Nanobody design against a DUF2325 domain-containing protein from Bacillota

Target sequence: MSVVIIGGHERMERIYKDTGKKHGCKVKVFTKMQGNLMKRIGNPDYIVTFTDVVSHKLLDMTMKISRKKNIPNLRCHNSSLQALENALMEVKSNAKVNSLKKNQI

Starting nanobody, numbered sequentially along the chain: QVQLVESGGGVVQPGRSLRLSCAASGSTSSILSMGWYRQAPGKQRELVASILIELGLTNYADSVKGRFTISRDNSKNTMYLQMNSLKPEDTAVYYCYARPLFTNYDYDYDEYKYWGQGTQVTVSS

Predicted complex (target, then binder):
Amino acid sequence: MSVVIIGGHERMERIYKDTGKKHGCKVKVFTKMQGNLMKRIGNPDYIVTFTDVVSHKLLDMTMKISRKKNIPNLRCHNSSLQALENALMEVKSNAKVNSLKKNQI
Amino acid sequence: QVQLVESGGGVVQPGRSLRLSCAASGSTSSILSMGWYRQAPGKQRELVASILIELGLTNYADSVKGRFTISRDNSKNTMYLQMNSLKPEDTAVYYCYARPLFTNYDYDYDEYKYWGQGTQVTVSS
Repeated sequence: MSVVIIGGHERMERIYKDTGKKHGCKVKVFTKMQGNLMKRIGNPDYIVTFTDVVSHKLLDMTMKISRKKNIPNLRCHNSSLQALENALMEVKSNAKVNSLKKNQI
Repeated sequence: QVQLVESGGGVVQPGRSLRLSCAASGSTSSILSMGWYRQAPGKQRELVASILIELGLTNYADSVKGRFTISRDNSKNTMYLQMNSLKPEDTAVYYCYARPLFTNYDYDYDEYKYWGQGTQVTVSS
């Protein structure tokens, strides 16, 4: 399962990646606006956006990408490590439910 | 739409137990997680316990670990909170919540929930 993390503190980027890996996710992290963000984000299964620490430009572009590509974007007001772990567990549960519904034969 | 109805609140003495129930009805096949919040007078609403339905994973506030147990009866779409060794600081209105499945492109993780009306729990001598 692939997840893109948007926002949060720049000093936390490695920790965000490691936490995602601990939960079995392929993770990309963008704490700052970057050129060509549409291509850099790709087509993850989910986006998690920390709205407590994010620039307006990064948030706006992420919302546009999420809408255009129809990628679920969870907006979280808390960018703590515990909040990330809780959000990832909810994303994993959501992915399991969607997989079960698609694979019913 | 999901409707949630709590029951089981009441007045009890310290050290006693209560069991709260939350019955879910409506579009219950799209519920991702359920849980309990509580709010004491003059305080912010706080998470007490949660359960991720398909993963079967539970989470508890530190203040209730070892005393409270969340469970779910899959056949009845009913969630329970067993509250043992109750203390005066557990006095609050307890709200059950349900978080629906998210499939579209934008969700506020903190606001995207259905709520019950609440049930009062009072622990006093």

All structures and effects on binding described here come from computational prediction, and none has been measured in a laboratory.

Round 1. Tyrosine in place of the nanobody's Leu55 (CDR2), with phenylalanine in place of Asp108 (CDR3), is predicted to destabilize the complex greatly. Leu55 rests against the target's Ser93, and Asp108 forms a salt bridge with its Arg75. The variant has no reliable pose, so added bulk and lost charge are only possible causes. The starting design remains the running best.

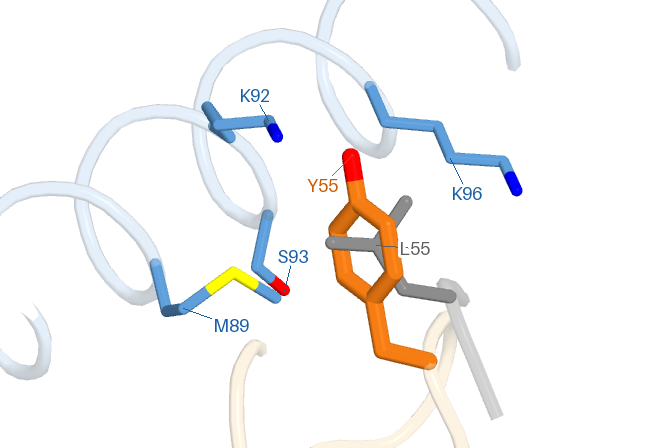
Tyrosine in place of Leu55 near target Ser93 and Lys96, with the old side chain gray, the new one orange and target residues blue. These views use one predicted model apiece and draw its polar contacts as dashes; the text goes by what most predictions agree on, which may be fewer bonds.

Round 2. Tyrosine in place of Phe102 and serine in place of Thr103, both in CDR3, give a predicted loss. Phe102 sits among the target's Tyr46, Leu74, Val91 and Asn94. Tyrosine keeps the backbone hydrogen bond to Asn94 but loses Val91, perhaps because its hydroxyl suits this largely nonpolar patch poorly. Serine gives up Thr103's faint contact with target Pro72 and Asn98.

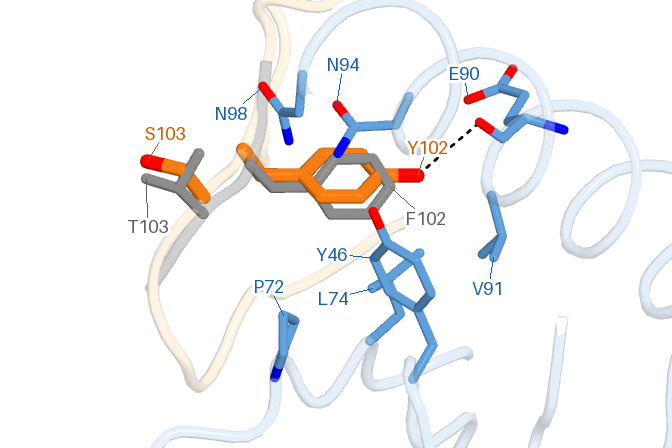
Tyrosine in place of Phe102 and serine in place of Thr103, with target Tyr46, Leu74, Val91 and Asn94.

Round 3. Alanine in place of Leu32 (CDR1) and serine in place of Asp108 leave predicted stability about unchanged, and neither is kept. Alanine loses the target's Glu90 but still touches Asn94 and makes a backbone hydrogen bond to Ser93. Serine forfeits the salt bridge to target Arg75, which therefore seems dispensable here. New contacts from the nanobody's Glu54 and Leu55 to target Lys96 may compensate.

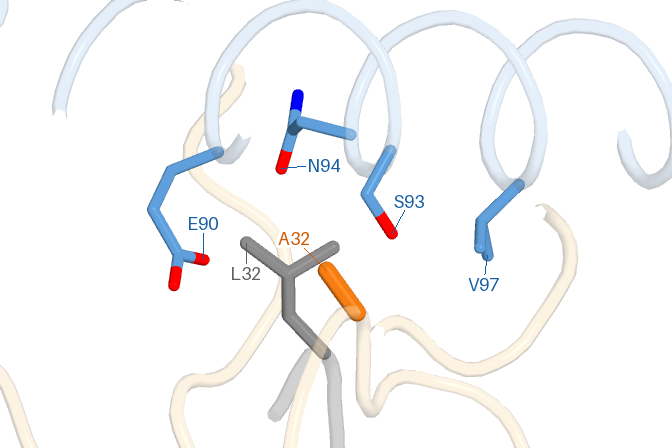
Alanine in place of Leu32, with target Glu90, Ser93 and Asn94.

Round 4. With histidine in place of Leu101 (CDR3) and leucine in place of Asp108, the predicted loss is large. Leu101 lies against the target's Asn94 and Val97, and the variant cannot be placed with confidence. Since serine was tolerated at 108, lost charge alone seems an unlikely explanation. A larger nonpolar group there, or a polar ring at 101, may be responsible.

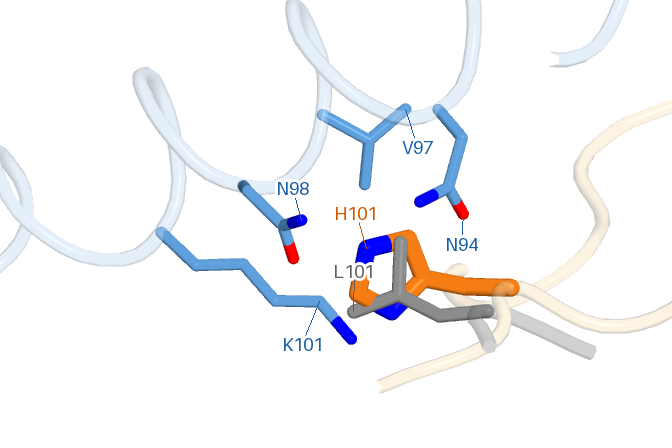
Histidine in place of Leu101, with target Asn94 and Val97.

Round 5. Arginine in place of Leu32 and lysine in place of Asp110 (CDR3) are predicted to destabilize the complex severely. Leu32 leans on the target helix bearing Glu90, Ser93 and Asn94, while Asp110 hydrogen-bonds to the target's His77. No dependable pose emerges. Arginine may crowd the helix, and lysine cannot accept hydrogen bonds as aspartate does.

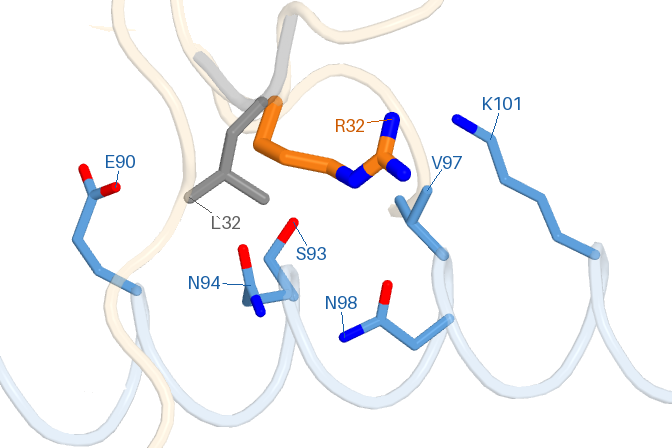
Arginine in place of Leu32, laid onto the earlier design's pose, with target Glu90, Ser93 and Asn94.

Round 6. A predicted loss follows from tryptophan in place of Phe102 and isoleucine in place of Tyr109 (CDR3). Tryptophan keeps the old contacts and adds the target's Pro72. Isoleucine preserves backbone pairing with target Arg75 and reaches Leu74 and Ala87, but leaves Glu90. The nanobody's Leu32 and Leu52 also lose that glutamate, so looser packing there may outweigh the additions.

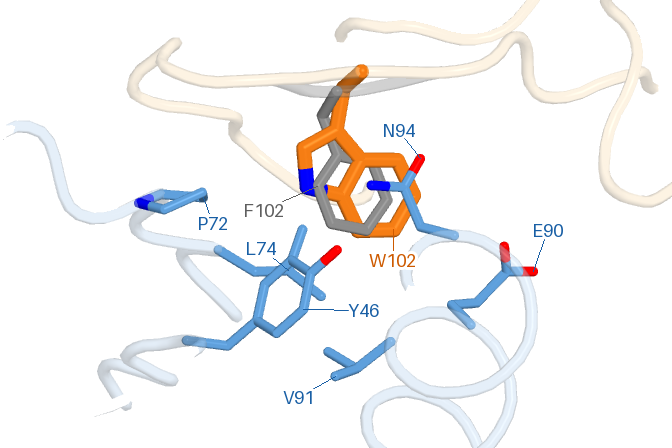
Tryptophan in place of Phe102, with target Tyr46, Pro72, Leu74 and Val91.

Round 7. Glutamate in place of Tyr105 and tyrosine in place of Asp106, both in CDR3, are predicted to destabilize the complex. Tyr105 lies against the target's Ser66 and Arg67 and pairs with the backbone of Asn73; glutamate merely grazes Pro72 and Asn73. Tyr106 reaches target Met63 but trades a salt bridge to Arg75 for a hydrogen bond, and the nanobody's Asp108 loses its bridge too. Either side of this exchange could be costly.

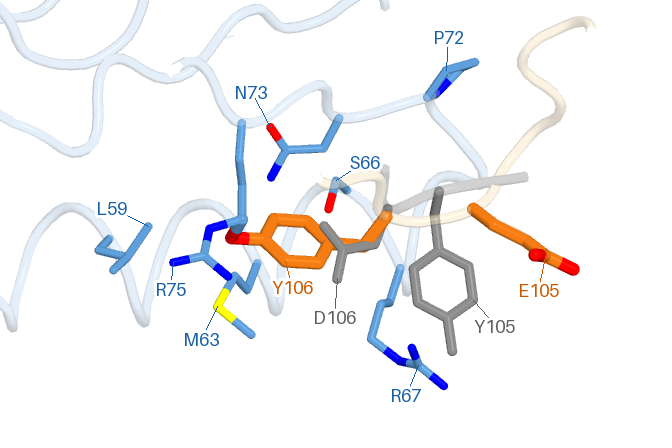
Glutamate in place of Tyr105 and tyrosine in place of Asp106, with target Met63, Ser66, Arg67 and Arg75.

Round 8. Arginine in place of Ser33 (CDR1) and asparagine in place of Leu52 (CDR2) bring a large predicted loss. Ser33 hydrogen-bonds to the target's Glu90, and Leu52 covers Met89 and Glu90. The variant's position is uncertain. Arginine could complement the glutamate's charge but may lack room, and asparagine is a poor partner for methionine.

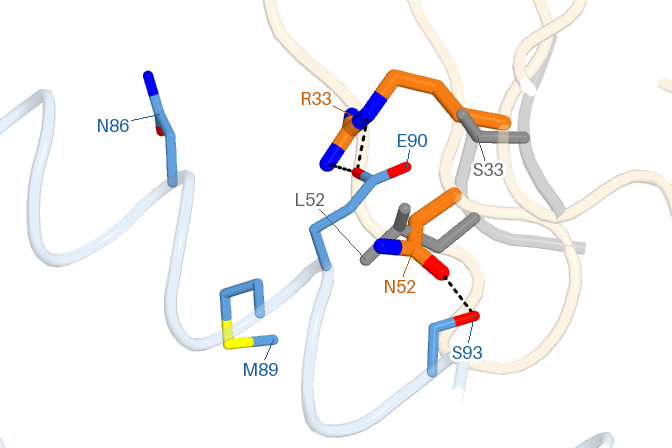
Arginine in place of Ser33 and asparagine in place of Leu52, with target Met89 and Glu90.

Round 9. Valine in place of Leu55 and leucine in place of Phe102 are predicted to destabilize the complex. The shorter valine only brushes the target's Ser93 and Lys96. Leu102 holds target Leu74 and Asn94 but misses Tyr46 and Val91, suggesting it fills the patch less well. The nanobody's Tyr109 gains a hydrogen bond to target Glu90, while its Asp108 loses the salt bridge.

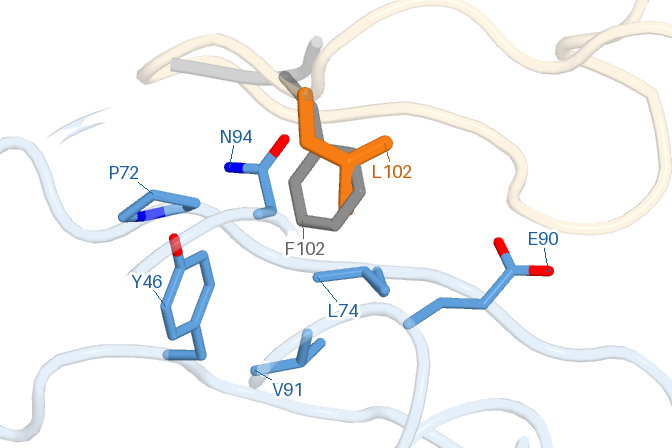
Leucine in place of Phe102, with target Tyr46, Leu74, Val91 and Asn94.

Round 10. Isoleucine in place of Phe102 and tryptophan in place of Tyr105 yield a large predicted gain, and both enter the running best. Unlike leucine, isoleucine retains all of phenylalanine's target partners, so branching seems to matter. Tryptophan's broader ring keeps the target's Ser66 and Arg67 and extends to Met63. Backbone pairing with target Asn73 passes from nanobody residue 105 to Asn104, and the nanobody's Tyr107 now touches target Leu74. Neither substitution is tested alone, so the credit belongs to the pair.

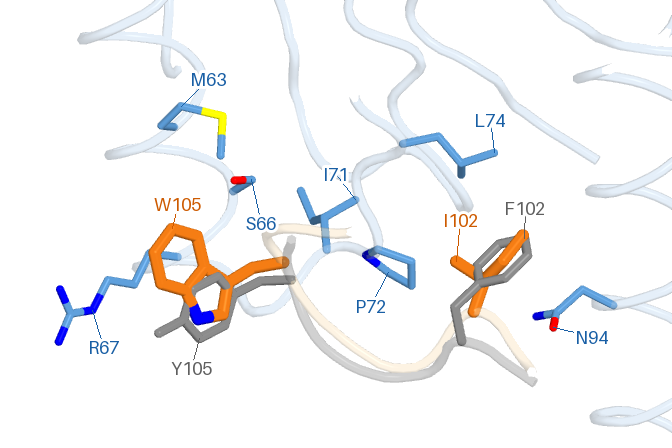
Isoleucine in place of Phe102 and tryptophan in place of Tyr105, with target Met63, Ser66, Arg67 and Leu74.

Round 11. Glycine in place of Tyr107 (CDR3) and aspartate in place of Tyr109 are predicted to destabilize the complex sharply. These tyrosines pair their backbones with the target strand at Asn73 and Arg75, and both touch its Leu74. The variant finds no convincing pose. Glycine's flexibility may loosen the pairing, while aspartate would bring negative charge near the target's Glu90.

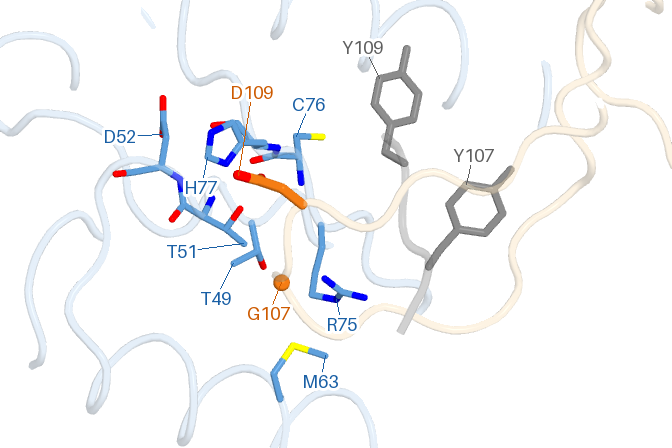
Glycine in place of Tyr107 and aspartate in place of Tyr109, laid onto the earlier design's pose, with target Arg75, Cys76 and His77.

Round 12. Isoleucine in place of Leu101, with phenylalanine in place of Tyr109, is predicted to stabilize the complex, and both join the running best. Phenylalanine keeps the backbone pairing and the contacts with target Leu74, Cys76 and Glu90, while adding Ala87. Shedding the hydroxyl may let the ring settle into this mostly nonpolar spot. Ile101 only skims the target, including Val97, on which leucine rested, so contacts do not explain any contribution from it.

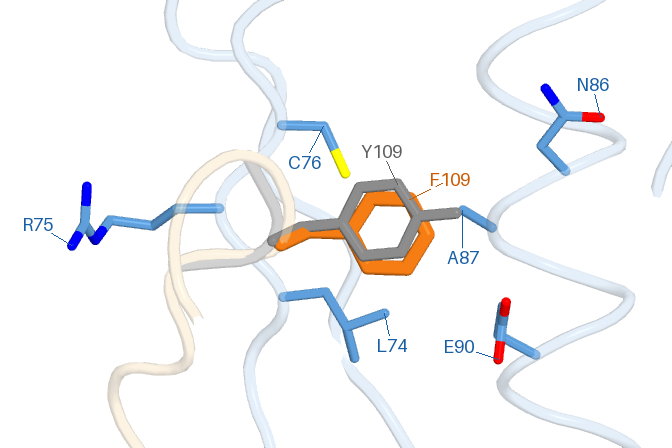
Phenylalanine in place of Tyr109, with target Leu74, Cys76, Ala87 and Glu90.

Round 13. Glutamine in place of Ile102 and tyrosine in place of Asp106 produce a large predicted loss. Ile102 now nestles against the target's Leu74, Val91 and Asn94, and Asp106 touches Met63 and forms a salt bridge with Arg75. No pose is trustworthy, but putting an amide into the nonpolar patch while removing a charge pair is plausibly costly.

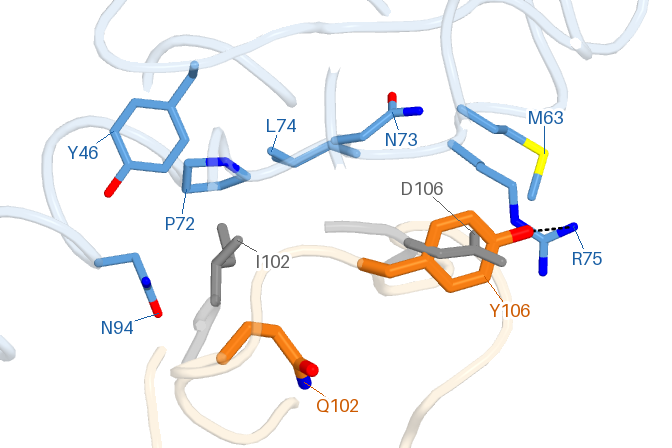
Glutamine in place of Ile102 and tyrosine in place of Asp106, with target Met63, Leu74, Arg75 and Asn94.

Round 14. Tryptophan in place of Leu32 and aspartate in place of Tyr107 are predicted to destabilize the complex greatly, leaving its arrangement unresolved. Alanine was tolerated at 32, whereas arginine and tryptophan both accompany losses, hinting at limited room beside the target's Ser93 and Asn94. Aspartate also removes the ring that touches target Leu74.

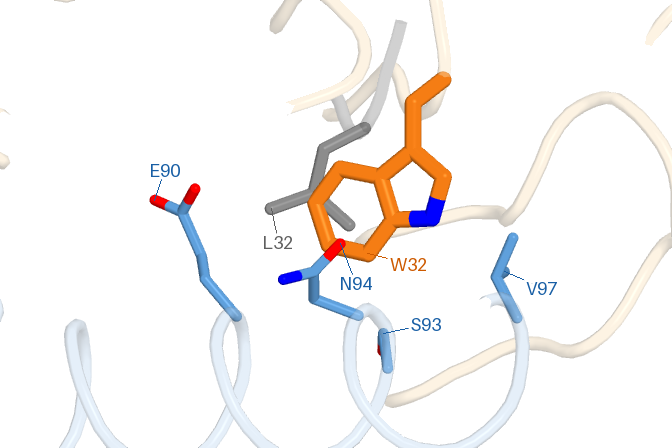
Tryptophan in place of Leu32, with target Glu90, Ser93 and Asn94.

Round 15. For glutamine in place of Glu54 (CDR2) and aspartate in place of Trp105, the predicted loss is steep. Glu54 lies against the target's Lys96 and Val97, and Trp105 spans its Met63, Ser66 and Arg67. The variant lacks a credible pose. As with glutamate earlier, an acid at 105 seems unable to replace a ring, although neutralizing Glu54 beside a lysine may also hurt.

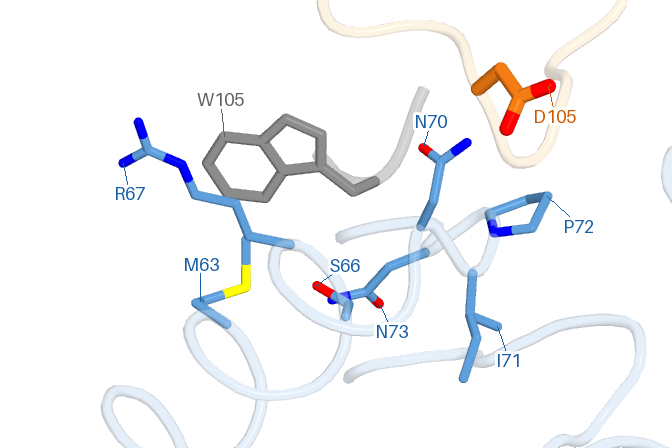
Aspartate in place of Trp105, laid onto the earlier design's pose, with target Met63, Ser66 and Arg67.

Round 16. Histidine in place of Ile101 and phenylalanine in place of Asp108 give a large predicted loss, with no settled pose. Ile101 makes only light contact with the target's Asn94, Val97 and Lys101, while Asp108 pairs with its Arg75. Both substitutions appeared in earlier losses, but never alone, so their effects cannot be separated.

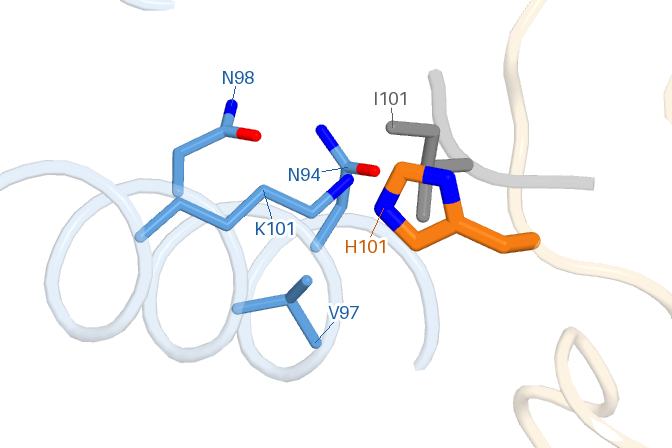
Histidine in place of Ile101, with target Asn94, Val97 and Lys101.

The best design overall comes from round 12 and carries Ile101, Ile102, Trp105 and Phe109. Its interface is confidently modelled, with a large predicted gain over the start.

Final nanobody: QVQLVESGGGVVQPGRSLRLSCAASGSTSSILSMGWYRQAPGKQRELVASILIELGLTNYADSVKGRFTISRDNSKNTMYLQMNSLKPEDTAVYYCYARPIITNWDYDFDEYKYWGQGTQVTVSS

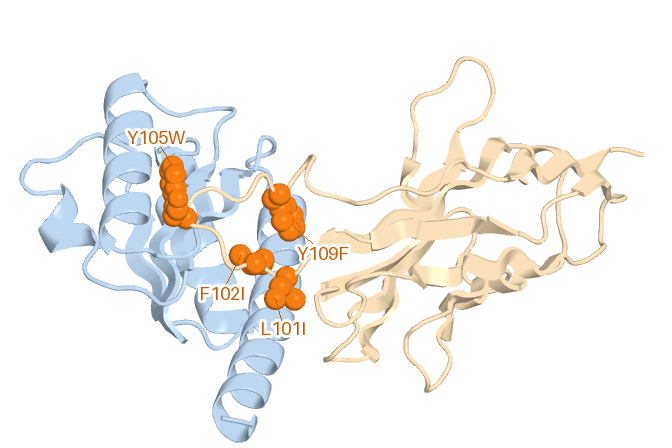
The final complex, with the target pale blue, the nanobody pale orange and side chains that differ from the start as orange spheres.

The predictions favor a CDR3 that pairs its backbone with the target strand at Asn73 and Arg75, through nanobody residues 104, 107 and 109, and places well-fitted nonpolar side chains around it. These are isoleucine at 102 against target Leu74 and Val91, tryptophan at 105 across Met63, Ser66 and Arg67, tyrosine at 107 on Leu74, and phenylalanine at 109 near Cys76 and Ala87. The nanobody's Asp106 and Asp108 complement target Arg75, although serine appears tolerable at 108, and its Asp110 bonds to target His77. Along the target helix from Met89 to Val97, the favored design keeps leucines at 32, 52, 55 and 57 and glutamate at 54, with its Ser33 and Arg99 engaging target Glu90.

Because substitutions always come in pairs, the cautions are inferences. The predictions disfavor bulky residues at nanobody positions 32 and 33, histidine at 101, polar groups at 102, acids or glycine replacing the rings at 105, 107 and 109, tyrosine at 106, large nonpolar residues at 108, and charge reversal at 110.